Mutating a nanobody against a DM2 domain-containing protein

The surface this nanobody covers is a patchwork of loops, strands and helical segments, where acidic side chains lie among nonpolar ones and exposed backbone groups. It belongs to the target, a DM2 domain-containing protein from flowering plants (Mesangiospermae).

Target sequence: MLSSGSIKPAQKERKPKKEREASDESPRKGKRQKGSTGFLAPLQLSDALMKFIGTGETELPRSDVVKRIWDYIKENNLQDPADKRNIICDEKLKELFEVDYFTGFTVSKLLTAHFIKMK

Starting nanobody: QVQLVESGGGLVQAGGSLRLSCAASGFTFRYSIRYWYRQAPGKEREWVAAILTNSSFIRYADSVKGRFTISRDNAKNTVYLQMNSLKPEDTAVYYCNVKLLGGAEAKYQYWGQGTQVTVSA

All structures and binding effects here come from computation, not from measurement. Residues are numbered sequentially along each chain, not by an antibody scheme.

The starting model uses all three binding loops. In CDR1, binder Tyr31 lies against target Cys89, Asp90, Glu91 and Lys94. In CDR2, binder Asn54 and Ser56 hydrogen-bond to target Asp100, and binder Arg59 forms a salt bridge with target Asp80. CDR3 reaches target Glu75, Asn76, Asn77, Asp90 and Glu91. Each variant is made from, and compared with, the current lead: the best design so far, initially the starting nanobody.

How does p.Tyr31Met/p.Lys99Gly, which alters CDR1 and CDR3, compare with the start?

Result: It ranks far lower. Binder Tyr31 hydrogen-bonds to the backbone of target Cys89, and binder Lys99 to that of target Asn76. Neither replacement has a side chain that can donate such a bond, which may be why no reliable complex emerges. The two effects cannot be separated.

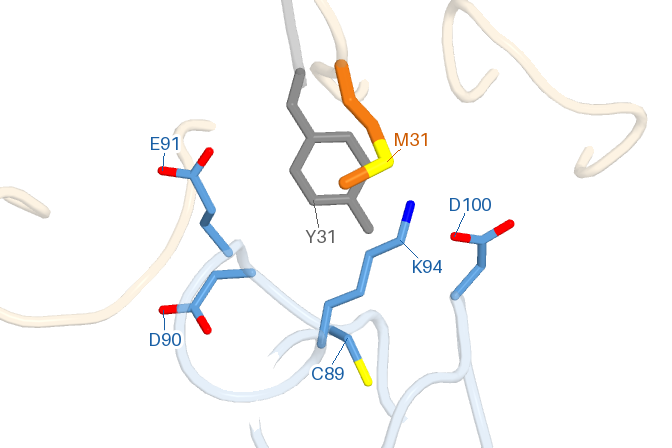
The p.Tyr31Met mutation laid onto the earlier pose, with the old side chain gray, the new one orange, and target Cys89, Asp90, Glu91, Lys94 and Asp100 blue. These views use one predicted model apiece and draw its polar contacts as dashes; only those that persist from model to model count as bonds in the text.

What follows from p.Tyr35Arg/p.Lys107Gly, which adds a positive charge to CDR1 and removes one from CDR3?

Result: Predicted affinity increases, and this variant becomes the current lead. Binder Arg35 rests against target Pro81, as the tyrosine does. Binder Gly107 gives up a salt bridge to target Glu75, while binder Lys99 gains a hydrogen bond to the backbone of target Asn77. Arginine plausibly suits the acidic surroundings, but either mutation could account for the gain.

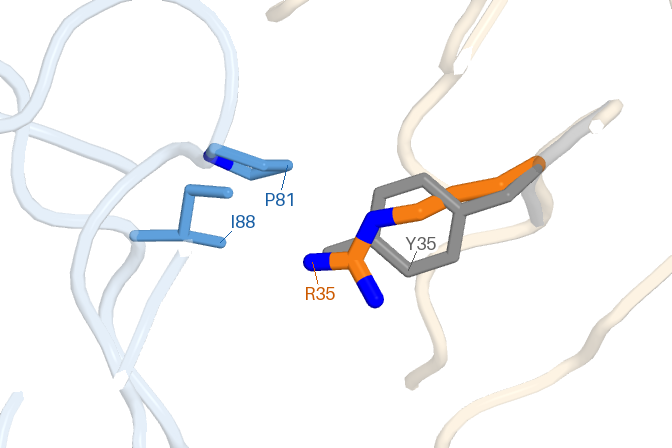
The p.Tyr35Arg mutation beside target Pro81 and Ile88, with the old binder laid onto the new pose.

How does p.Arg59Lys/p.Tyr108Asn, in CDR2 and CDR3, fare?

Result: It is far inferior by the score, and its placement on the target is uncertain. In the current lead, binder Arg59 only grazes target Asp80, Asn86 and Tyr101, and binder Tyr108 has no consistent partner, so the contacts do not explain the drop.

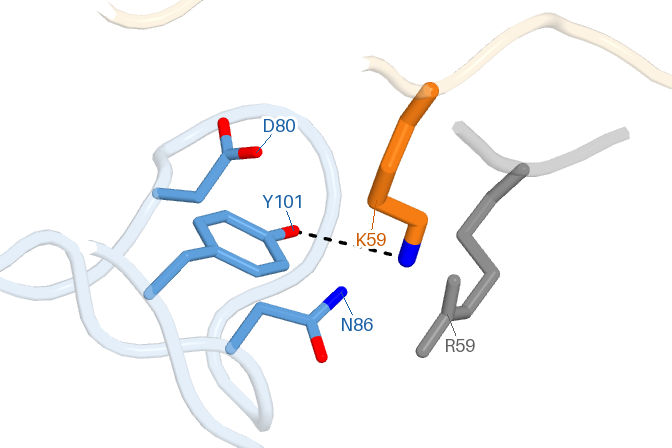
The p.Arg59Lys mutation near target Asp80, Asn86 and Tyr101.

What is the effect of p.Tyr31Val/p.Ala106Gln, in CDR1 and CDR3?

Result: The variant is predicted to bind much more weakly, with no dependable bound structure. Binder Ala106 has no lasting contact to lose, so suspicion falls on position 31, though without proof. Short, branched valine probably cannot span target Asp90 and Glu91, and its side chain cannot hydrogen-bond to target Cys89.

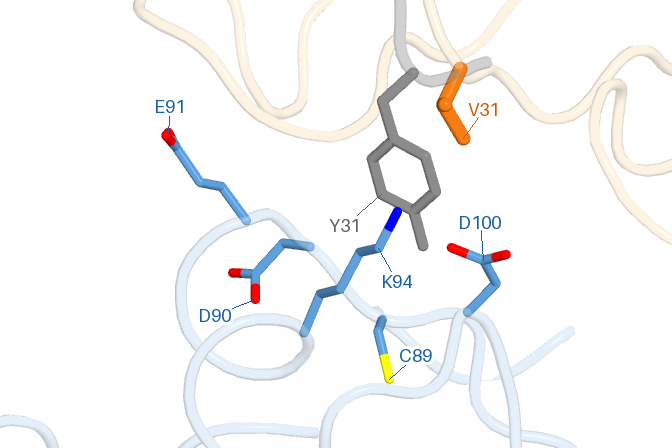
The p.Tyr31Val mutation with target Cys89, Asp90, Glu91 and Lys94.

What does p.Leu101Phe do by placing an aromatic ring in CDR3?

Result: It is predicted to destabilize the complex greatly. Binder Leu101 fits against target Asp90 while its backbone hydrogen-bonds to the backbone of target Glu91. A rigid ring may disturb that close approach, although the variant's model is too uncertain to show how.

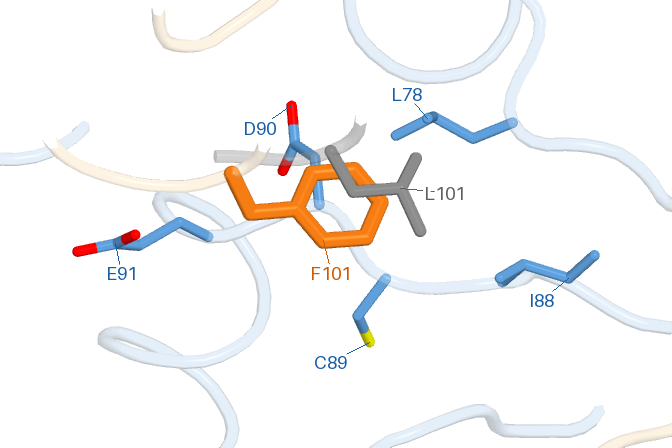
The p.Leu101Phe mutation among target Leu78, Ile88, Asp90 and Glu91.

How does the same exchange fare in CDR2, as p.Leu52Phe?

Result: Predicted affinity decreases sharply, and no clear binding arrangement remains. Binder Leu52 lies against target Asp100, the partner of binder Asn54 and Ser56. Extra bulk could crowd their hydrogen bonds.

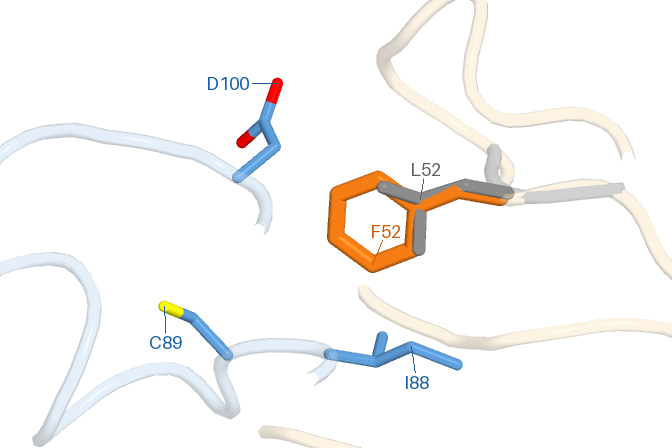
The p.Leu52Phe mutation near target Ile88, Cys89 and Asp100.

What happens when p.Phe57Tyr adds a hydroxyl to a CDR2 ring?

Result: The variant is predicted to bind more tightly and becomes the current lead. The ring keeps its packing against target Asp80, Asn86, Ile88 and Tyr101, and the residue now hydrogen-bonds to Asp80 and Asn86 as well. Tyrosine seems to suit a site that is partly nonpolar and partly polar. The nanobody also shifts on the target, so some contacts elsewhere differ in this lead.

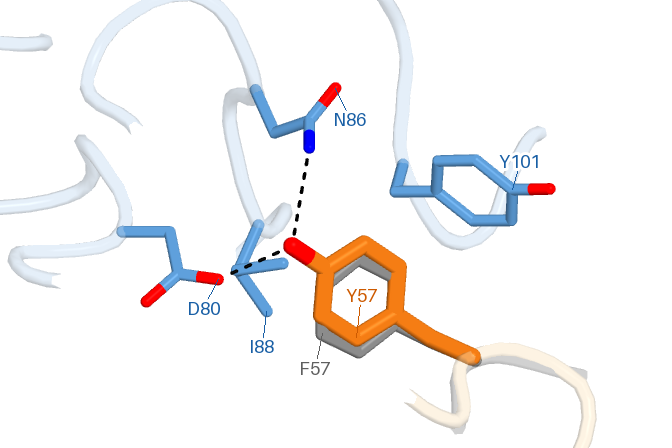
The p.Phe57Tyr mutation among target Asp80, Asn86, Ile88 and Tyr101.

Where does the CDR3 pair p.Gly103Asp/p.Tyr108Phe rank?

Result: It ranks far lower. Binder position 103 loses its backbone hydrogen bond to target Glu91, perhaps because the two acids repel, and position 108 loses the packing it has in the lead against target Lys12. Hydrogen bonds from binder Tyr57 to target Asn86 and from binder Lys99 to target Asn77 also disappear. New packing against target Ile88 and Asn77 apparently does not compensate.

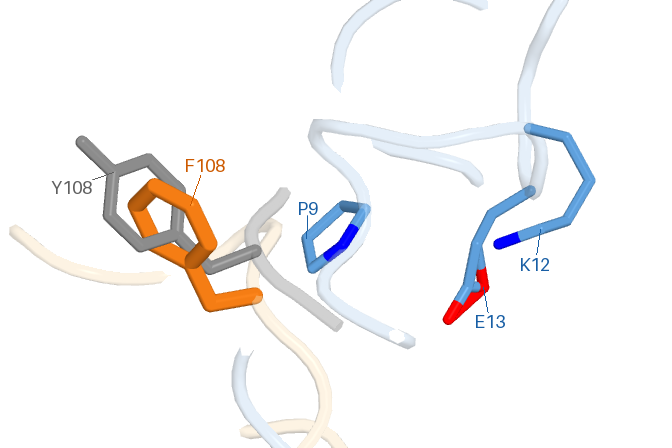
The p.Tyr108Phe mutation near target Pro9, Lys12 and Glu13.

What comes of another CDR3 pair, p.Lys99Ile/p.Gly107Asn?

Result: Much weaker binding is predicted, and the nanobody cannot be placed reliably. Binder Lys99 hydrogen-bonds to the backbone of target Asn76 and Asn77, which isoleucine's side chain cannot do. That seems the likelier cause, since binder Gly107 merely brushes target Glu13 and Arg14, but neither mutation is isolated.

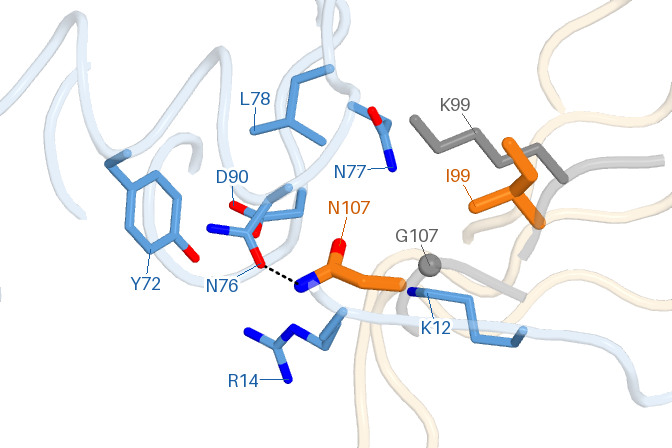
The p.Lys99Ile/p.Gly107Asn mutations with target Lys12, Arg14, Asn76 and Asn77.

How does p.Leu101Tyr, which gives CDR3 a ring with a polar tip, perform?

Result: By the score it is far inferior. No trustworthy pose replaces the one in which leucine meets target Asp90 and Glu91. As with phenylalanine, the ring may be the wrong shape, and the hydroxyl offers no evident rescue.

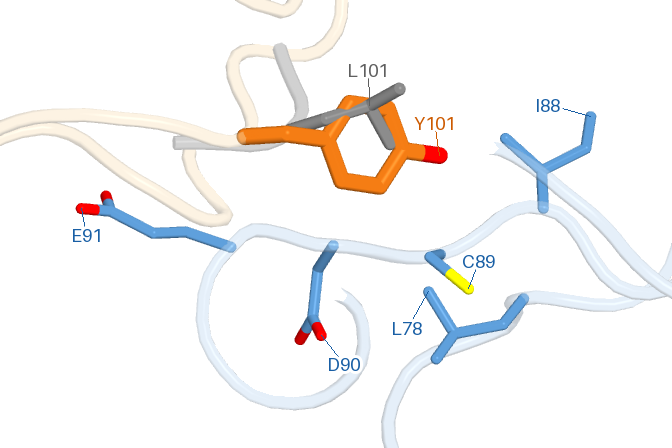
The p.Leu101Tyr mutation among target Leu78, Ile88, Asp90 and Glu91.

What does p.Tyr31Gln do on its own in CDR1?

Result: Predicted affinity decreases steeply, leaving the bound structure unresolved. Glutamine can donate hydrogen bonds, but presumably fails to combine tyrosine's bond to the target Cys89 backbone with its packing along target Asp90 and Glu91.

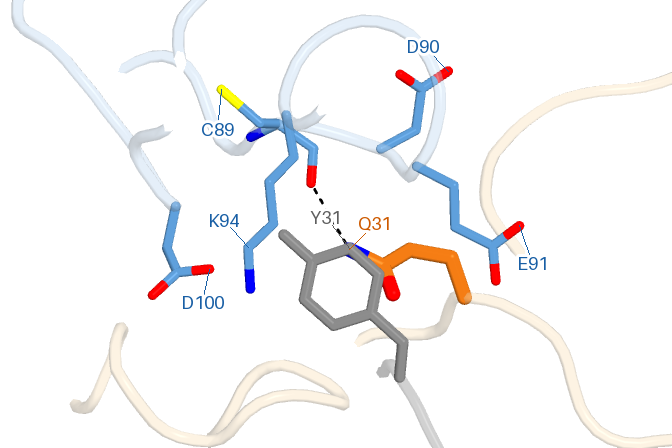
The p.Tyr31Gln mutation beside target Cys89, Asp90, Glu91 and Lys94.

What if p.Tyr31Gly/p.Leu101Gly removes a side chain from both CDR1 and CDR3?

Result: The pair is predicted to destabilize the complex severely, and no convincing pose is found. Both original side chains lean on target Asp90. Glycine can still form backbone hydrogen bonds, but it removes that packing and probably loosens both loops.

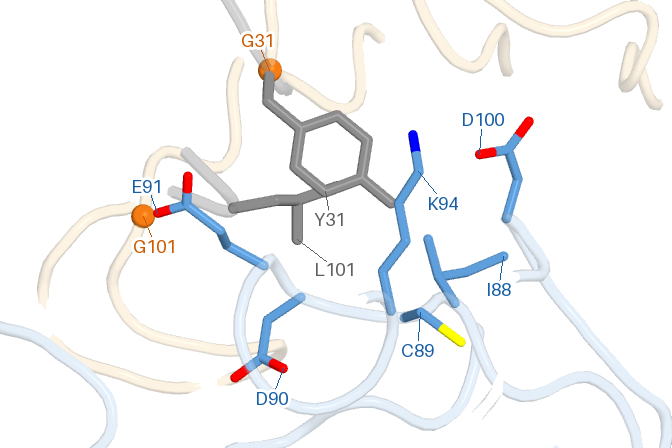
The p.Tyr31Gly/p.Leu101Gly mutations laid onto the earlier pose, with target Cys89, Asp90, Glu91 and Lys94.

How does p.Arg35Ile, a nonpolar substitution in CDR1, compare?

Result: It ranks far below the current lead, without a well-defined complex. In this lead, binder Arg35 forms a salt bridge with target Asp80 besides touching target Pro81. Isoleucine has neither the charge nor the reach, which suggests that nonpolar contact alone serves this spot poorly.

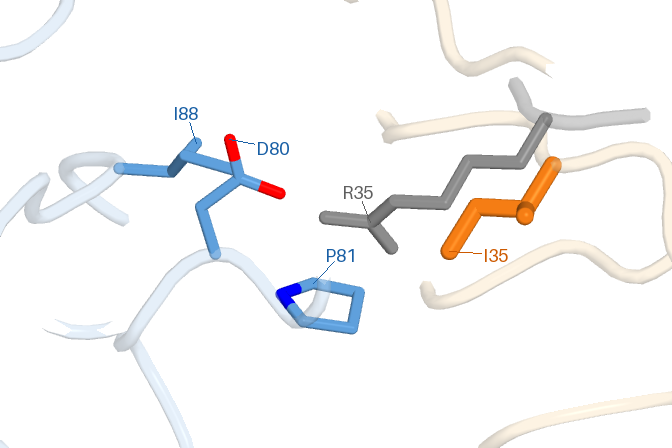
The p.Arg35Ile mutation near target Asp80, Pro81 and Ile88.

What happens when p.Tyr31Lys brings a positive charge to CDR1?

Result: The variant is predicted to bind far more weakly. Binder Lys31 gains a salt bridge with target Asp100, but loses the hydrogen bond to target Cys89 and all of tyrosine's packing, and it sits near the like charge of target Lys94. The salt bridge seems unable to make up for the lost contacts.

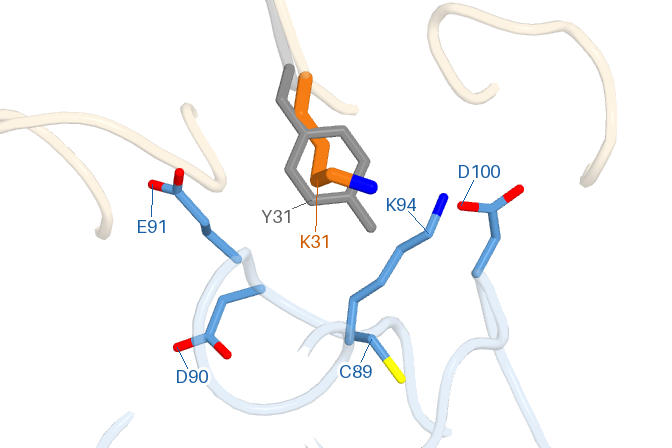
The p.Tyr31Lys mutation with target Cys89, Lys94 and Asp100.

What is the outcome of p.Ser56Pro/p.Gly107Ala, in CDR2 and CDR3?

Result: Predicted affinity decreases greatly. Binder Pro56 only skims target Tyr101, and the hydrogen bonds from binder positions 54 and 56 to target Asp100 both vanish, possibly because proline reshapes the loop. Binder Ala107 makes a glancing contact with target Asn76, and binder Lys99 trades its hydrogen bond to target Asn77 for packing. Either mutation may contribute.

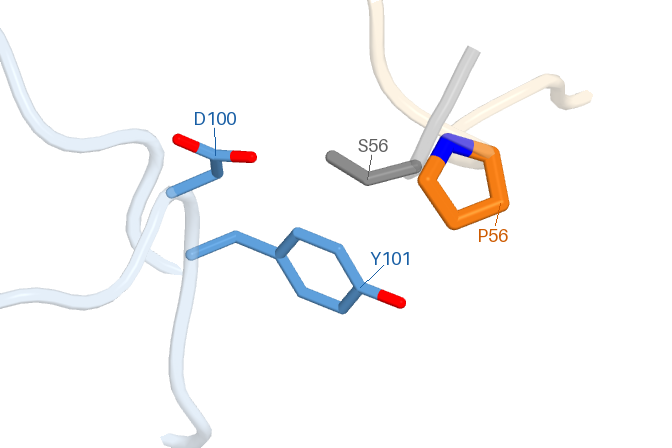
The p.Ser56Pro mutation beside target Asp100 and Tyr101.

How do two valines in CDR3, p.Leu101Val/p.Tyr108Val, fare?

Result: The variant is much inferior by the score, and its binding mode is unclear. In the lead, binder Leu101 contacts target Asp90 and binder Tyr108 contacts target Lys12. Valine may be too short to reproduce either contact.

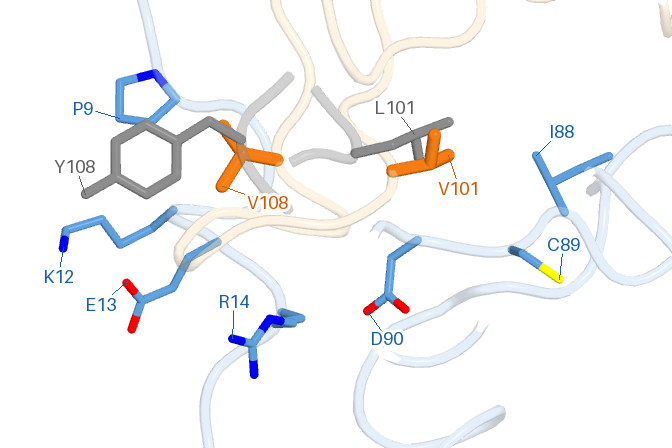
The p.Leu101Val/p.Tyr108Val mutations laid onto the earlier pose, with target Lys12, Ile88 and Asp90.

What about p.Leu101Ile/p.Tyr108Lys at the same positions?

Result: This pair ranks far lower too, with no credible pose. Isoleucine matches leucine in size but branches closer to the backbone, which might disturb the fit at target Asp90 and Glu91. The new lysine could also be repelled by target Lys12, so the cause stays ambiguous.

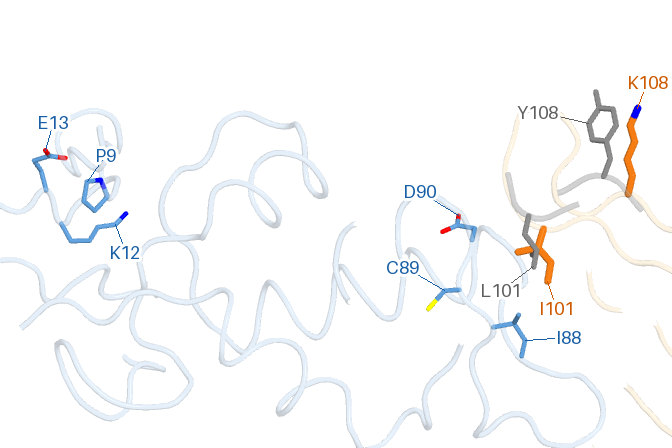
The p.Leu101Ile/p.Tyr108Lys mutations near target Lys12, Glu13, Ile88 and Asp90.

What does p.Arg35Gly/p.Ser56Val do across CDR1 and CDR2?

Result: It is predicted to destabilize the complex strongly. Binder Gly35 loses contact with target Asp80 and Pro81, while binder Val56 lacks a hydroxyl for target Asp100 and hardly reaches target Tyr101. Binder Tyr57 also lets go of target Asn86. Binder Arg59 regains its salt bridge with target Asp80, seemingly too little to offset these losses.

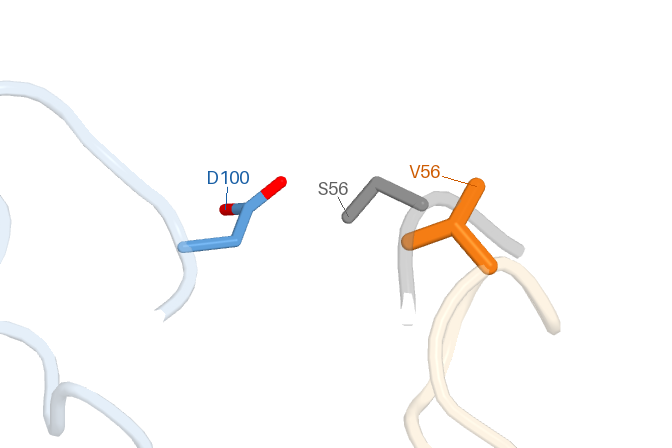
The p.Ser56Val mutation beside target Asp100.

How does p.Tyr31Arg/p.Tyr108Leu, in CDR1 and CDR3, compare?

Result: Predicted affinity increases, making this the current lead. Binder Arg31 keeps the hydrogen bond to the target Cys89 backbone and the packing against target Asp90 and Glu91. It adds a salt bridge, a hydrogen bond and packing with target Asp100, despite the nearby positive charge of target Lys94. Arginine's flat, branched tip may let it do much of tyrosine's job while supplying a charge, which lysine does not manage. Binder Leu108 loses the contact with target Lys12, and its share in the outcome is not isolated.

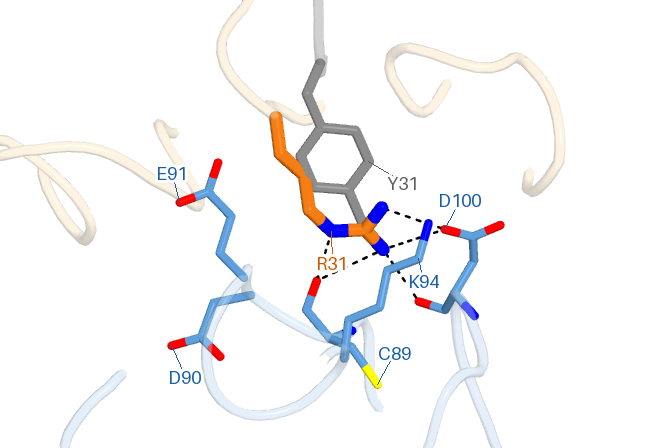
The p.Tyr31Arg mutation with target Cys89, Asp90, Glu91, Lys94 and Asp100.

This variant is the best design overall. It carries p.Tyr31Arg/p.Tyr35Arg/p.Phe57Tyr/p.Lys107Gly/p.Tyr108Leu, ranks far higher than the start and has a confidently modelled interface.

Final nanobody: QVQLVESGGGLVQAGGSLRLSCAASGFTFRRSIRRWYRQAPGKEREWVAAILTNSSYIRYADSVKGRFTISRDNAKNTVYLQMNSLKPEDTAVYYCNVKLLGGAEAGLQYWGQGTQVTVSA

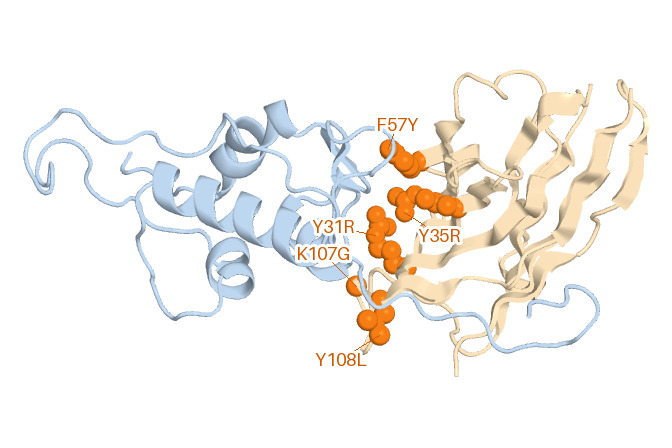
The whole final complex, with the target pale blue, the binder pale orange and the side chains that differ from the start as orange spheres.

Against this target, the predictions favor a binder that meets target Asp80 and Asp100 with positive charges and hydrogen-bond donors while also holding exposed backbone. At binder position 31 they favor a side chain that both bonds to target Cys89 and lies along target Asp90 and Glu91, as arginine and tyrosine do. Around target Asp80 they favor binder Arg35 and Tyr57, the latter being the only gain traced to a single mutation. Around target Asp100 they favor keeping binder Leu52 and the small polar Asn54 and Ser56. In CDR3, binder Lys99 supplies a long donor for the backbone of target Asn76 and Asn77, and binder Leu101 a close fit at target Asp90. Binder Ile33 and framework Trp47 add nonpolar packing but are untested, while positions 107 and 108 end up without lasting contacts.

The predictions disfavor aromatic rings at binder positions 52 and 101, isoleucine at 35, and glutamine or lysine at 31. With less certainty, because the mutations come in pairs, they also disfavor other replacements for Leu101, an acid at 103, and the loss of donors at 31, 56 or 99. A new salt bridge appears to help most when the surrounding packing and hydrogen bonds are preserved.